# Antibody substitutions against a DUF4258 domain-containing protein

The target is a DUF4258 domain-containing protein from the DPANN group.

Target sequence: MALKIRYSKYAREQMVLRGITEREVEEGIRKGIKQFQPPNKILSEYSYYTVVYKKIKDTCFVITIKPRW

Starting antibody Fv, numbered sequentially along each chain: VH: QVQLQESGAEVMKPGASVKISCKATGYSSSSHPMEWVKQRPGHGLEWIGEIFPANGRTYYNEKFKGKATFTADTSSNTAYMQLSSLTSEDSAVYYCARTIFGNAYWGQGTTLTVSS VL: DIELTQSPATLSVTPGDSVSLSCRASQSVYNYLHWYQQKSHESPRLLIKYANQLMSGIPSRFSGSGSGTDFTLSINSVETEDFGMYFCQQGNTRAPTFGGGTKLEIK

Computed backbone of the complex, before any changes:
Amino acid sequence: MALKIRYSKYAREQMVLRGITEREVEEGIRKGIKQFQPPNKILSEYSYYTVVYKKIKDTCFVITIKPRW
Amino acid sequence: QVQLQESGAEVMKPGASVKISCKATGYSSSSHPMEWVKQRPGHGLEWIGEIFPANGRTYYNEKFKGKATFTADTSSNTAYMQLSSLTSEDSAVYYCARTIFGNAYWGQGTTLTVSS
Amino acid sequence: DIELTQSPATLSVTPGDSVSLSCRASQSVYNYLHWYQQKSHESPRLLIKYANQLMSGIPSRFSGSGSGTDFTLSINSVETEDFGMYFCQQGNTRAPTFGGGTKLEIK
């Protein structure tokens, strides 16, 4: 099942900086361990990075990618 | 509550190998990687690497490639680090550790003494 | 690898003194800088995450500041239980690294 994923400008910059691909972001969203961060953020911890996103309808909007540590 | 329990102290001769265990309780250990850290007096702390127990994937600090080997047994929630070809430089306290959403959990440390 | 340089190496104080410990990174680690305390014969204890976020159960006399390359751990009115080693750890890169530590000892 394909995820609908959109990226903020900041998320794109972090992906370039950290060498993290769109495939890795999707894998992180699918397989990461989730924590809800009020008011509306989801953190998905996966591998060496955390995907920070929110759900907008059926789309995952990626706010940033940060290191897991 | 996450707890990490390591195996006991070891005294080994140069050239031998040793296997240190780290048993996790209180949280599914297959969900986050287990990390390993070396501490020598006067040398501080060095991150050795990590293992993802669910799929067996590993990542090693270049400094420790060929020295350390990680394995895990998910049925017992236990991670292992084997150190090979021991020298006096391997004498240290070894910690297992885990970071879960910014919370750090550390084993009690395993002291390894390598002497002839 | 990102090198973390801690200063001073040793800080001798009397209980009640206020102190600041420095950690400098060889390149920006943004706010991914954490502070640990380690007492003799104990495992490291996380005090502060992300430069300035005090961990639950850590006394409010501990605080952290800084971003990028320059970071400070402050202890307001040192208590006898605070003596020990303090080190910083960066989590910005895979192969996190640790500073060499500052020993806080009784004068």

All structures and effects here are computed, by comparing predicted interfaces, rather than measured.

## Round 1: heavy E50W + F101I

What happens with heavy E50W + F101I?

Prediction: binding is much weaker, so the starting design remains the current lead. Heavy W50 rests against target Y48 but gives up glutamate's salt bridge to target R68. In CDR-H3, the smaller I101 keeps target I33, Q35 and a backbone hydrogen bond to E45, but loses K34 and L43. Either loss could be responsible.

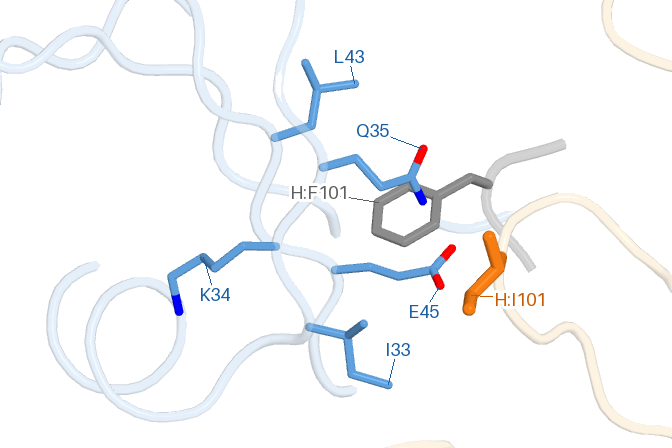
Heavy F101I beside target I33, Q35, L43 and E45, with the old side chain gray, the new one orange and target residues blue. Only one of the repeated predictions is pictured each time, with dashes for its possible hydrogen bonds; the description keeps to bonds found in a majority of the models.

## Round 2: light Y32R + R94K

How does light Y32R + R94K fare?

Prediction: much weaker binding, and the pair is dropped. In the current lead, light Y32 (CDR-L1) lies against target K66 and P67, and light R94 (CDR-L3) against target Y48 and W69. The variant cannot be placed reliably, so contacts offer no explanation.

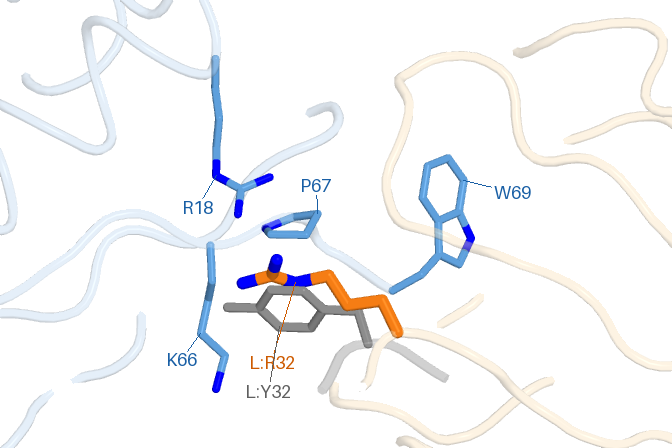
Light Y32R near target R18, K66, P67 and W69.

## Round 3: heavy F101Y + light R94T

What about heavy F101Y + light R94T?

Prediction: binding weakens sharply, and neither substitution stays. Tyrosine adds a hydroxyl to the ring beside target I33 and L43, while threonine shortens the side chain that reached target Y48 and W69. The modelled arrangement is too uncertain to show which matters.

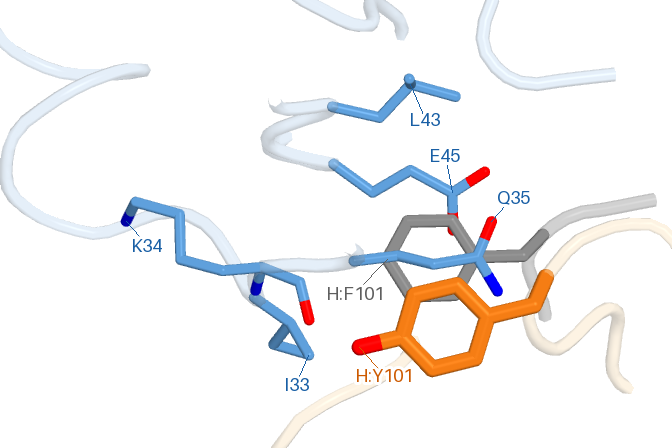
Heavy F101Y laid onto the earlier design's pose, beside target I33, Q35, L43 and E45.

## Round 4: heavy S31A + F101W

Where does heavy S31A + F101W take the design?

Prediction: binding is stronger, and this becomes the current lead. Heavy A31 in CDR-H1 keeps target I33, adds Y46 and forms a hydrogen bond between its backbone and that of target S47. Heavy W101 preserves phenylalanine's contacts with target I33, K34, Q35, L43 and E45, and its broader ring may cover these strands better. The two contributions cannot be separated.

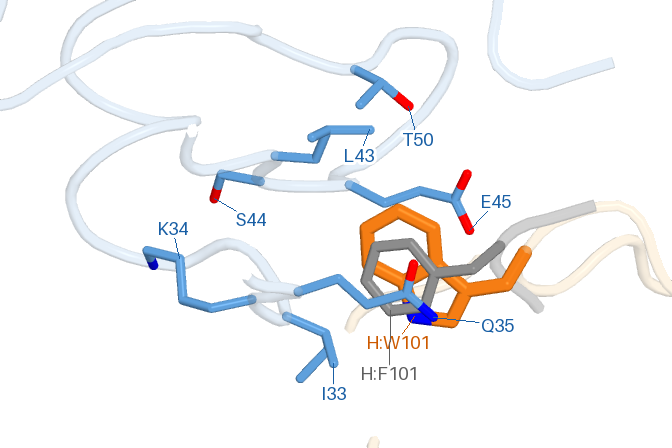
Heavy F101W among target I33, K34, Q35, L43 and E45.

## Round 5: heavy P33N + light P96W

What follows from heavy P33N + light P96W?

Prediction: stronger binding, making this the current lead. Heavy N33 gives up proline's contact with target R68, but its amide hydrogen-bonds to target S47. Light W96 in CDR-L3 touches target R68 as well as W69. Target W69 leaves heavy E35 and W47, meeting heavy A104 and light Y32 and hydrogen-bonding to light Y36. The pair seems to reseat the target's C-terminal end between the antibody chains.

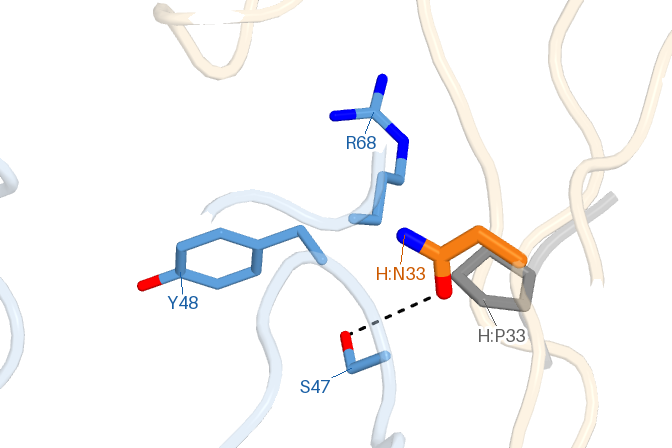
Heavy P33N near target S47, Y48 and R68.

## Round 6: heavy W101Y + light W96D

How does the design respond to heavy W101Y + light W96D?

Prediction: binding is far weaker, and both tryptophans stay. Heavy Y101 retains only target I33 and the backbone bond to E45. Light D96 forms a salt bridge with target R68 but loses W69, whose hydrogen bonds to light H34 and Y36 also disappear. The new charge pair apparently cannot offset these losses.

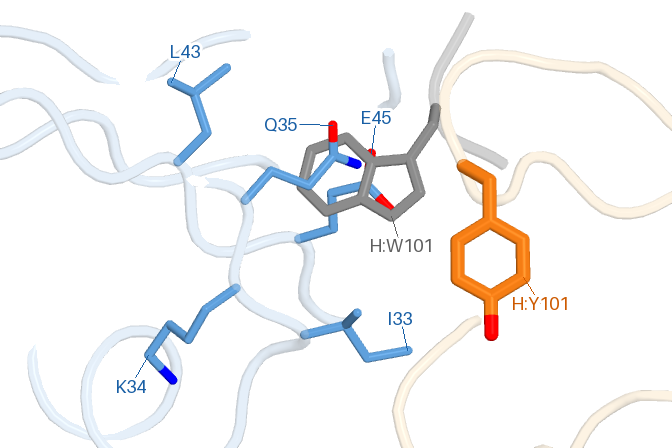
Heavy W101Y beside target I33, Q35, L43 and E45.

## Round 7: heavy S29N + W101K

What does heavy S29N + W101K do?

Prediction: binding is about the same, so the current lead stands. Heavy N29 settles against target I33, which serine only grazed. Heavy K101 keeps target I33, Q35 and the backbone bond to E45. Lysine's long carbon chain may partly replace the ring, or N29 may compensate. Either way, an aromatic residue is not indispensable here.

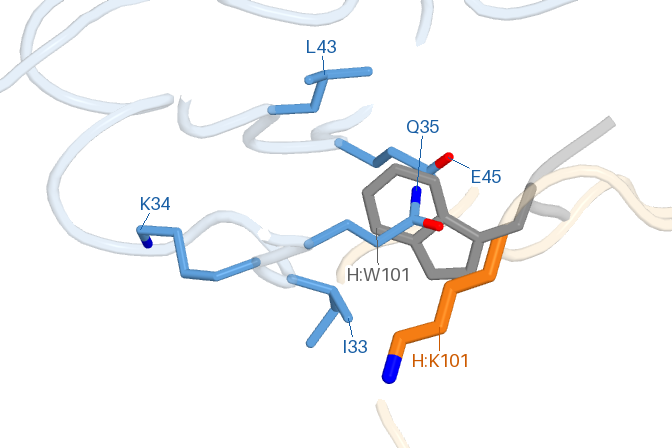
Heavy W101K beside target I33, Q35, L43 and E45.

## Round 8: heavy E35T + F52L

What is the effect of heavy E35T + F52L?

Prediction: little change in binding, and the pair is set aside. Heavy L52 in CDR-H2 covers target Y46 and S47 as phenylalanine did. Heavy T35 loses glutamate's salt bridge to target R68, and the bridge from heavy E50 goes too. Target R68 instead meets heavy H32 and hydrogen-bonds to heavy N33, which may compensate.

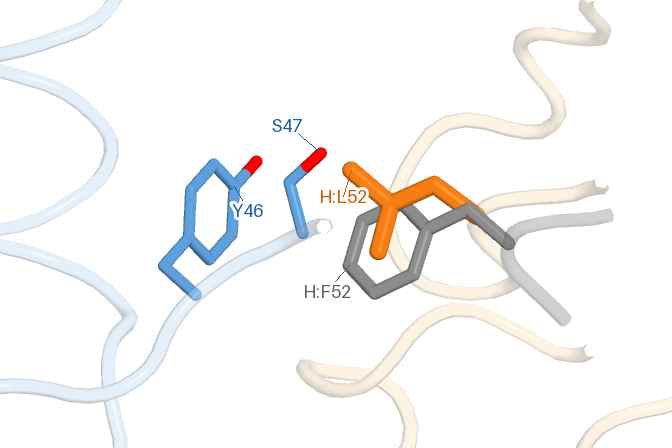
Heavy F52L beside target Y46 and S47.

## Round 9: heavy F52Y + T99S

How does heavy F52Y + T99S compare?

Prediction: weaker binding, leaving the current lead in place. Heavy Y52 still touches target Y46 and S47. Heavy S99 in CDR-H3 keeps target W69 and adds a backbone hydrogen bond to R68, while W69 exchanges light Y32 for light K49. These modest shifts do not clearly explain the decline.

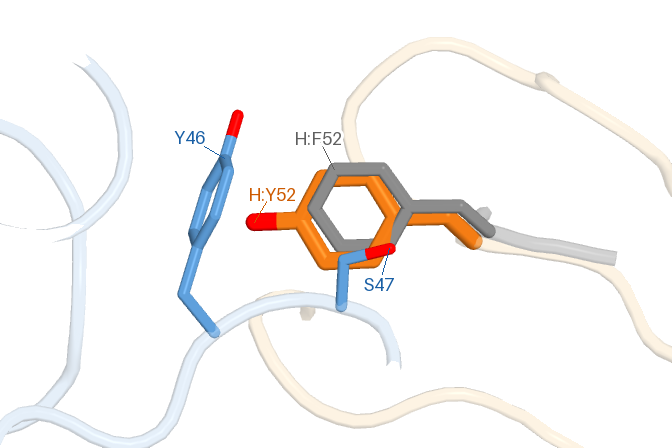
Heavy F52Y beside target Y46 and S47.

## Round 10: heavy E35R + F52L

What comes of heavy E35R + F52L?

Prediction: binding is essentially unchanged, and neither substitution is adopted. Despite the charge reversal, heavy R35 lies against target W69 and hydrogen-bonds to the backbone of R68 and W69. The salt bridges to R68 vanish, and heavy L52 again covers target Y46 and S47. As in round 8, other contacts seem able to replace those bridges.

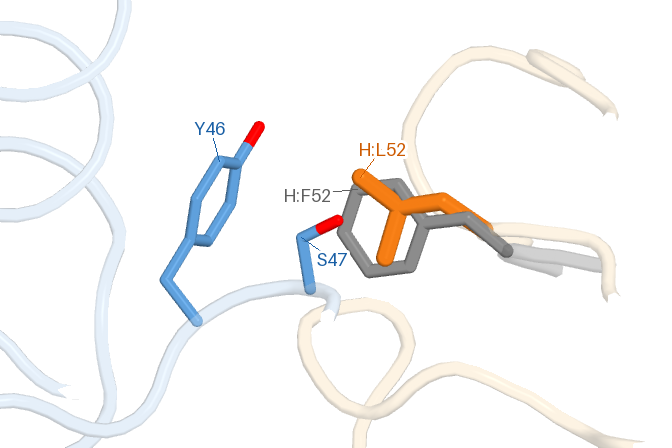
Heavy F52L next to target Y46 and S47.

## Round 11: heavy N103Y + light Y30R

What changes with heavy N103Y + light Y30R?

Prediction: binding weakens, so the pair is discarded. Heavy position 103 only brushes target W69 with either side chain. Light Y30 skimmed target L17, whereas light R30 brings a positive charge near target R18, where repulsion is plausible. Target R68 also trades its salt bridges for contacts with heavy H32 and T99.

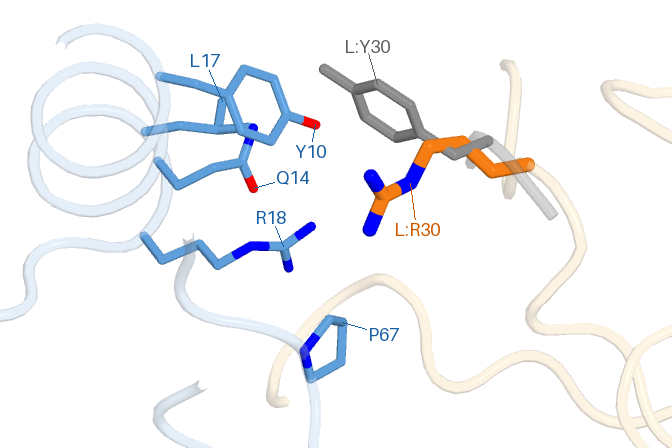
Light Y30R near target Q14, L17 and R18.

## Round 12: heavy N33S + light Y32W

How does heavy N33S + light Y32W turn out?

Prediction: far weaker binding, and the current lead holds. The shorter heavy S33 hydrogen-bonds to the backbone of target S47 but no longer nestles against it. Light W32 adds target K66 to P67 and W69, yet light R94 and W96 lose their hold on target R68. Extra bulk may disturb the fit around the target's tail, though the serine could matter as much.

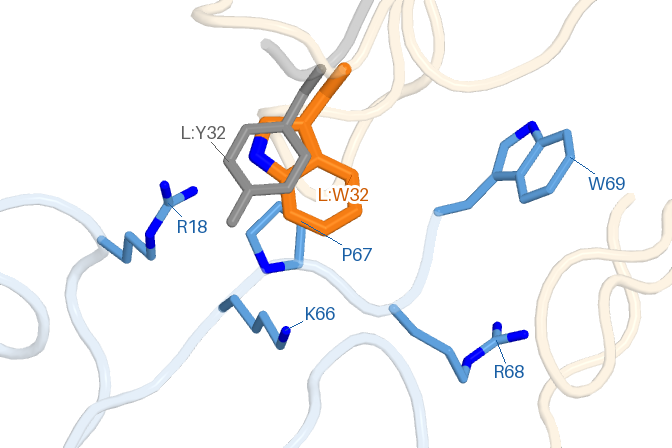
Light Y32W near target K66, P67, R68 and W69.

## Round 13: heavy N103Q + light R94L

What results from heavy N103Q + light R94L?

Prediction: binding is much weaker, and both are rejected. Heavy Q103 remains at the fringe of target W69. Light L94 loses arginine's contact with target Y48 and its backbone bond to R68, which also parts from heavy E35, heavy E50 and light W96. Position 94 looks the likelier cause, although it is not tested alone.

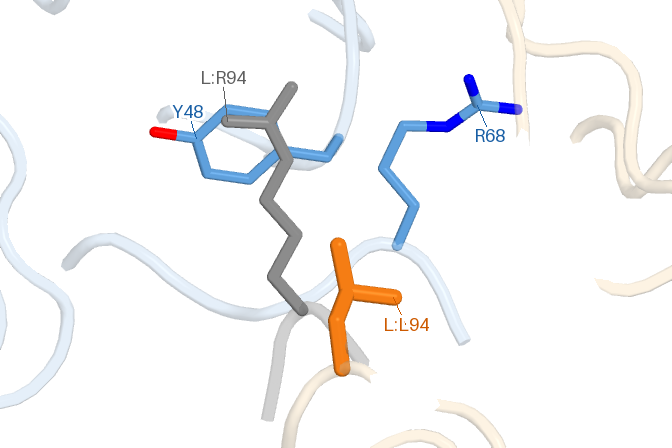
Light R94L near target Y48 and R68.

## Round 14: heavy A31P + light Y32Q

What happens on introducing heavy A31P + light Y32Q?

Prediction: a steep fall in binding, so neither is kept. Heavy P31 preserves target I33 and the backbone bond with S47, and also touches target G32 and Y46. Light Q32 keeps target P67 but loses W69, whose hydrogen bonds to light H34, Y36 and Q89 vanish. The tyrosine ring may help hold W69 in position.

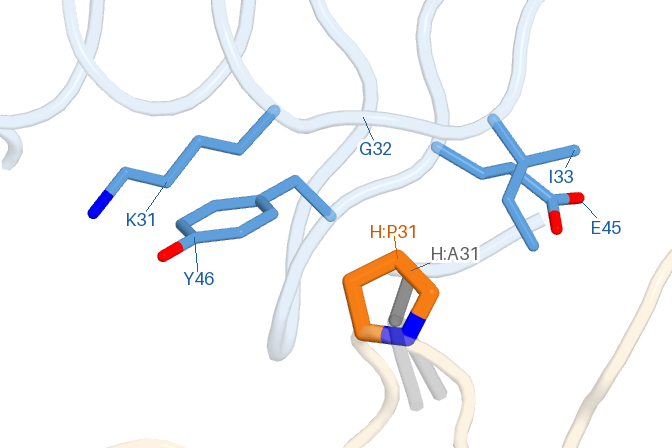
Heavy A31P near target G32, I33 and Y46.

## Round 15: heavy N33Y + R57K

How does heavy N33Y + R57K perform?

Prediction: binding is far weaker, and the current lead is unchanged. Heavy Y33 touches target S47 and R68 but lacks asparagine's hydrogen bond to S47. The bonds from heavy A31 to target S47 and light Y36 to target W69 also go, suggesting that the ring crowds this site. Heavy K57 in CDR-H2 loses only a glancing contact with target E27.

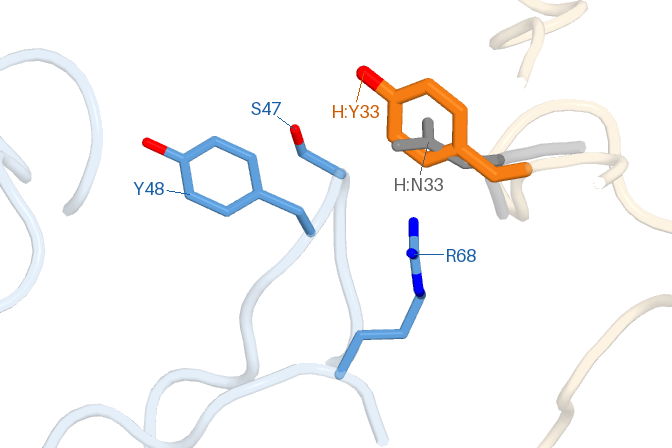
Heavy N33Y near target S47, Y48 and R68.

## Round 16: heavy I100E + light R94K

What should we expect from heavy I100E + light R94K?

Prediction: much weaker binding, so the pair goes no further. Heavy E100 in CDR-H3 sits loosely near target E45, as isoleucine did, and near R68, without forming a salt bridge. Light K94 keeps target Y48 but loses the backbone bond to R68, which also leaves heavy E35, heavy E50 and light W96. Preserving the charge at 94 may not be enough, though E100 could also contribute.

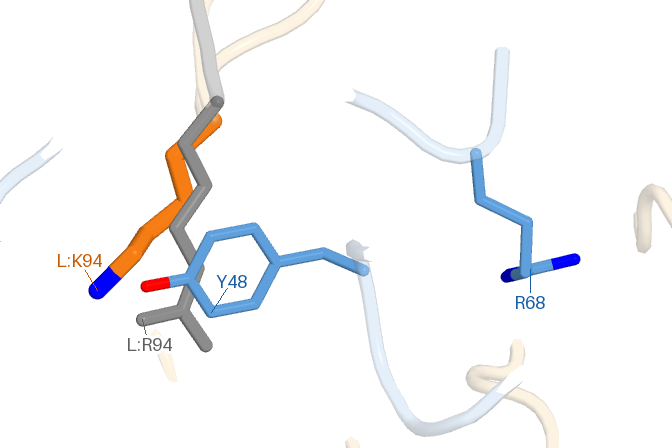
Light R94K near target Y48 and R68.

## Round 17: heavy R57K + light W96N

What does heavy R57K + light W96N bring?

Prediction: binding is weaker, and the current lead stays. Heavy K57 again makes no lasting target contact. Light N96 hardly reaches target R68 and W69, and W69 loses its hydrogen bonds to light H34 and Y36. As with aspartate, a small polar side chain seems to leave the target's tail poorly supported.

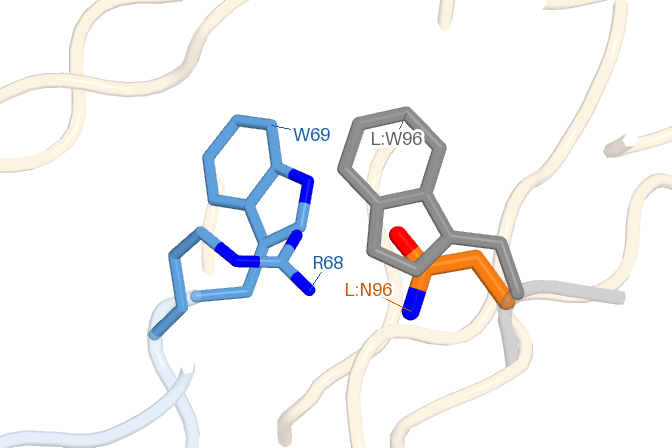
Light W96N near target R68 and W69.

## What this target wants from a binder

The best design comes from round 5 and carries heavy S31A + P33N + F101W and light P96W. Its interface is modelled with confidence, and its predicted binding is much stronger than the start's.

Final sequence: VH: QVQLQESGAEVMKPGASVKISCKATGYSSSAHNMEWVKQRPGHGLEWIGEIFPANGRTYYNEKFKGKATFTADTSSNTAYMQLSSLTSEDSAVYYCARTIWGNAYWGQGTTLTVSS VL: DIELTQSPATLSVTPGDSVSLSCRASQSVYNYLHWYQQKSHESPRLLIKYANQLMSGIPSRFSGSGSGTDFTLSINSVETEDFGMYFCQQGNTRAWTFGGGTKLEIK

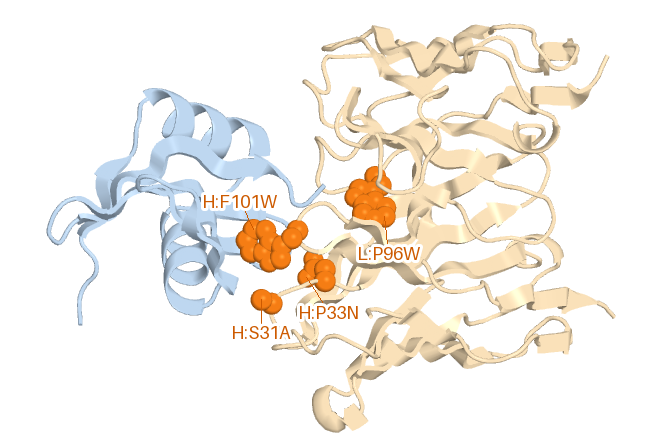
The final complex, with the target pale blue, the binder pale orange and side chains that differ from the start as orange spheres.

Because substitutions come in pairs, preferences at single positions are inferences. The predictions favor enclosing target W69 with the rings of light Y32 and W96, support from heavy T99 and A104, and hydrogen bonds from light H34, Y36 and Q89. They also favor arginine at light 94, beside target Y48 and R68, since every design replacing it fares much worse.

At target S47, they favor a small heavy A31 and the amide of heavy N33. Across the strands bearing target I33 and L43, they favor tryptophan at heavy 101, although lysine is tolerated alongside heavy S29N. Heavy 52 accepts phenylalanine or leucine against target Y46, and the salt bridges to target R68 appear replaceable.

The predictions argue against tyrosine at heavy 33 or 101, serine at heavy 33, small polar residues at light 96, replacing light Y32, and a positive charge at light 30 near target R18.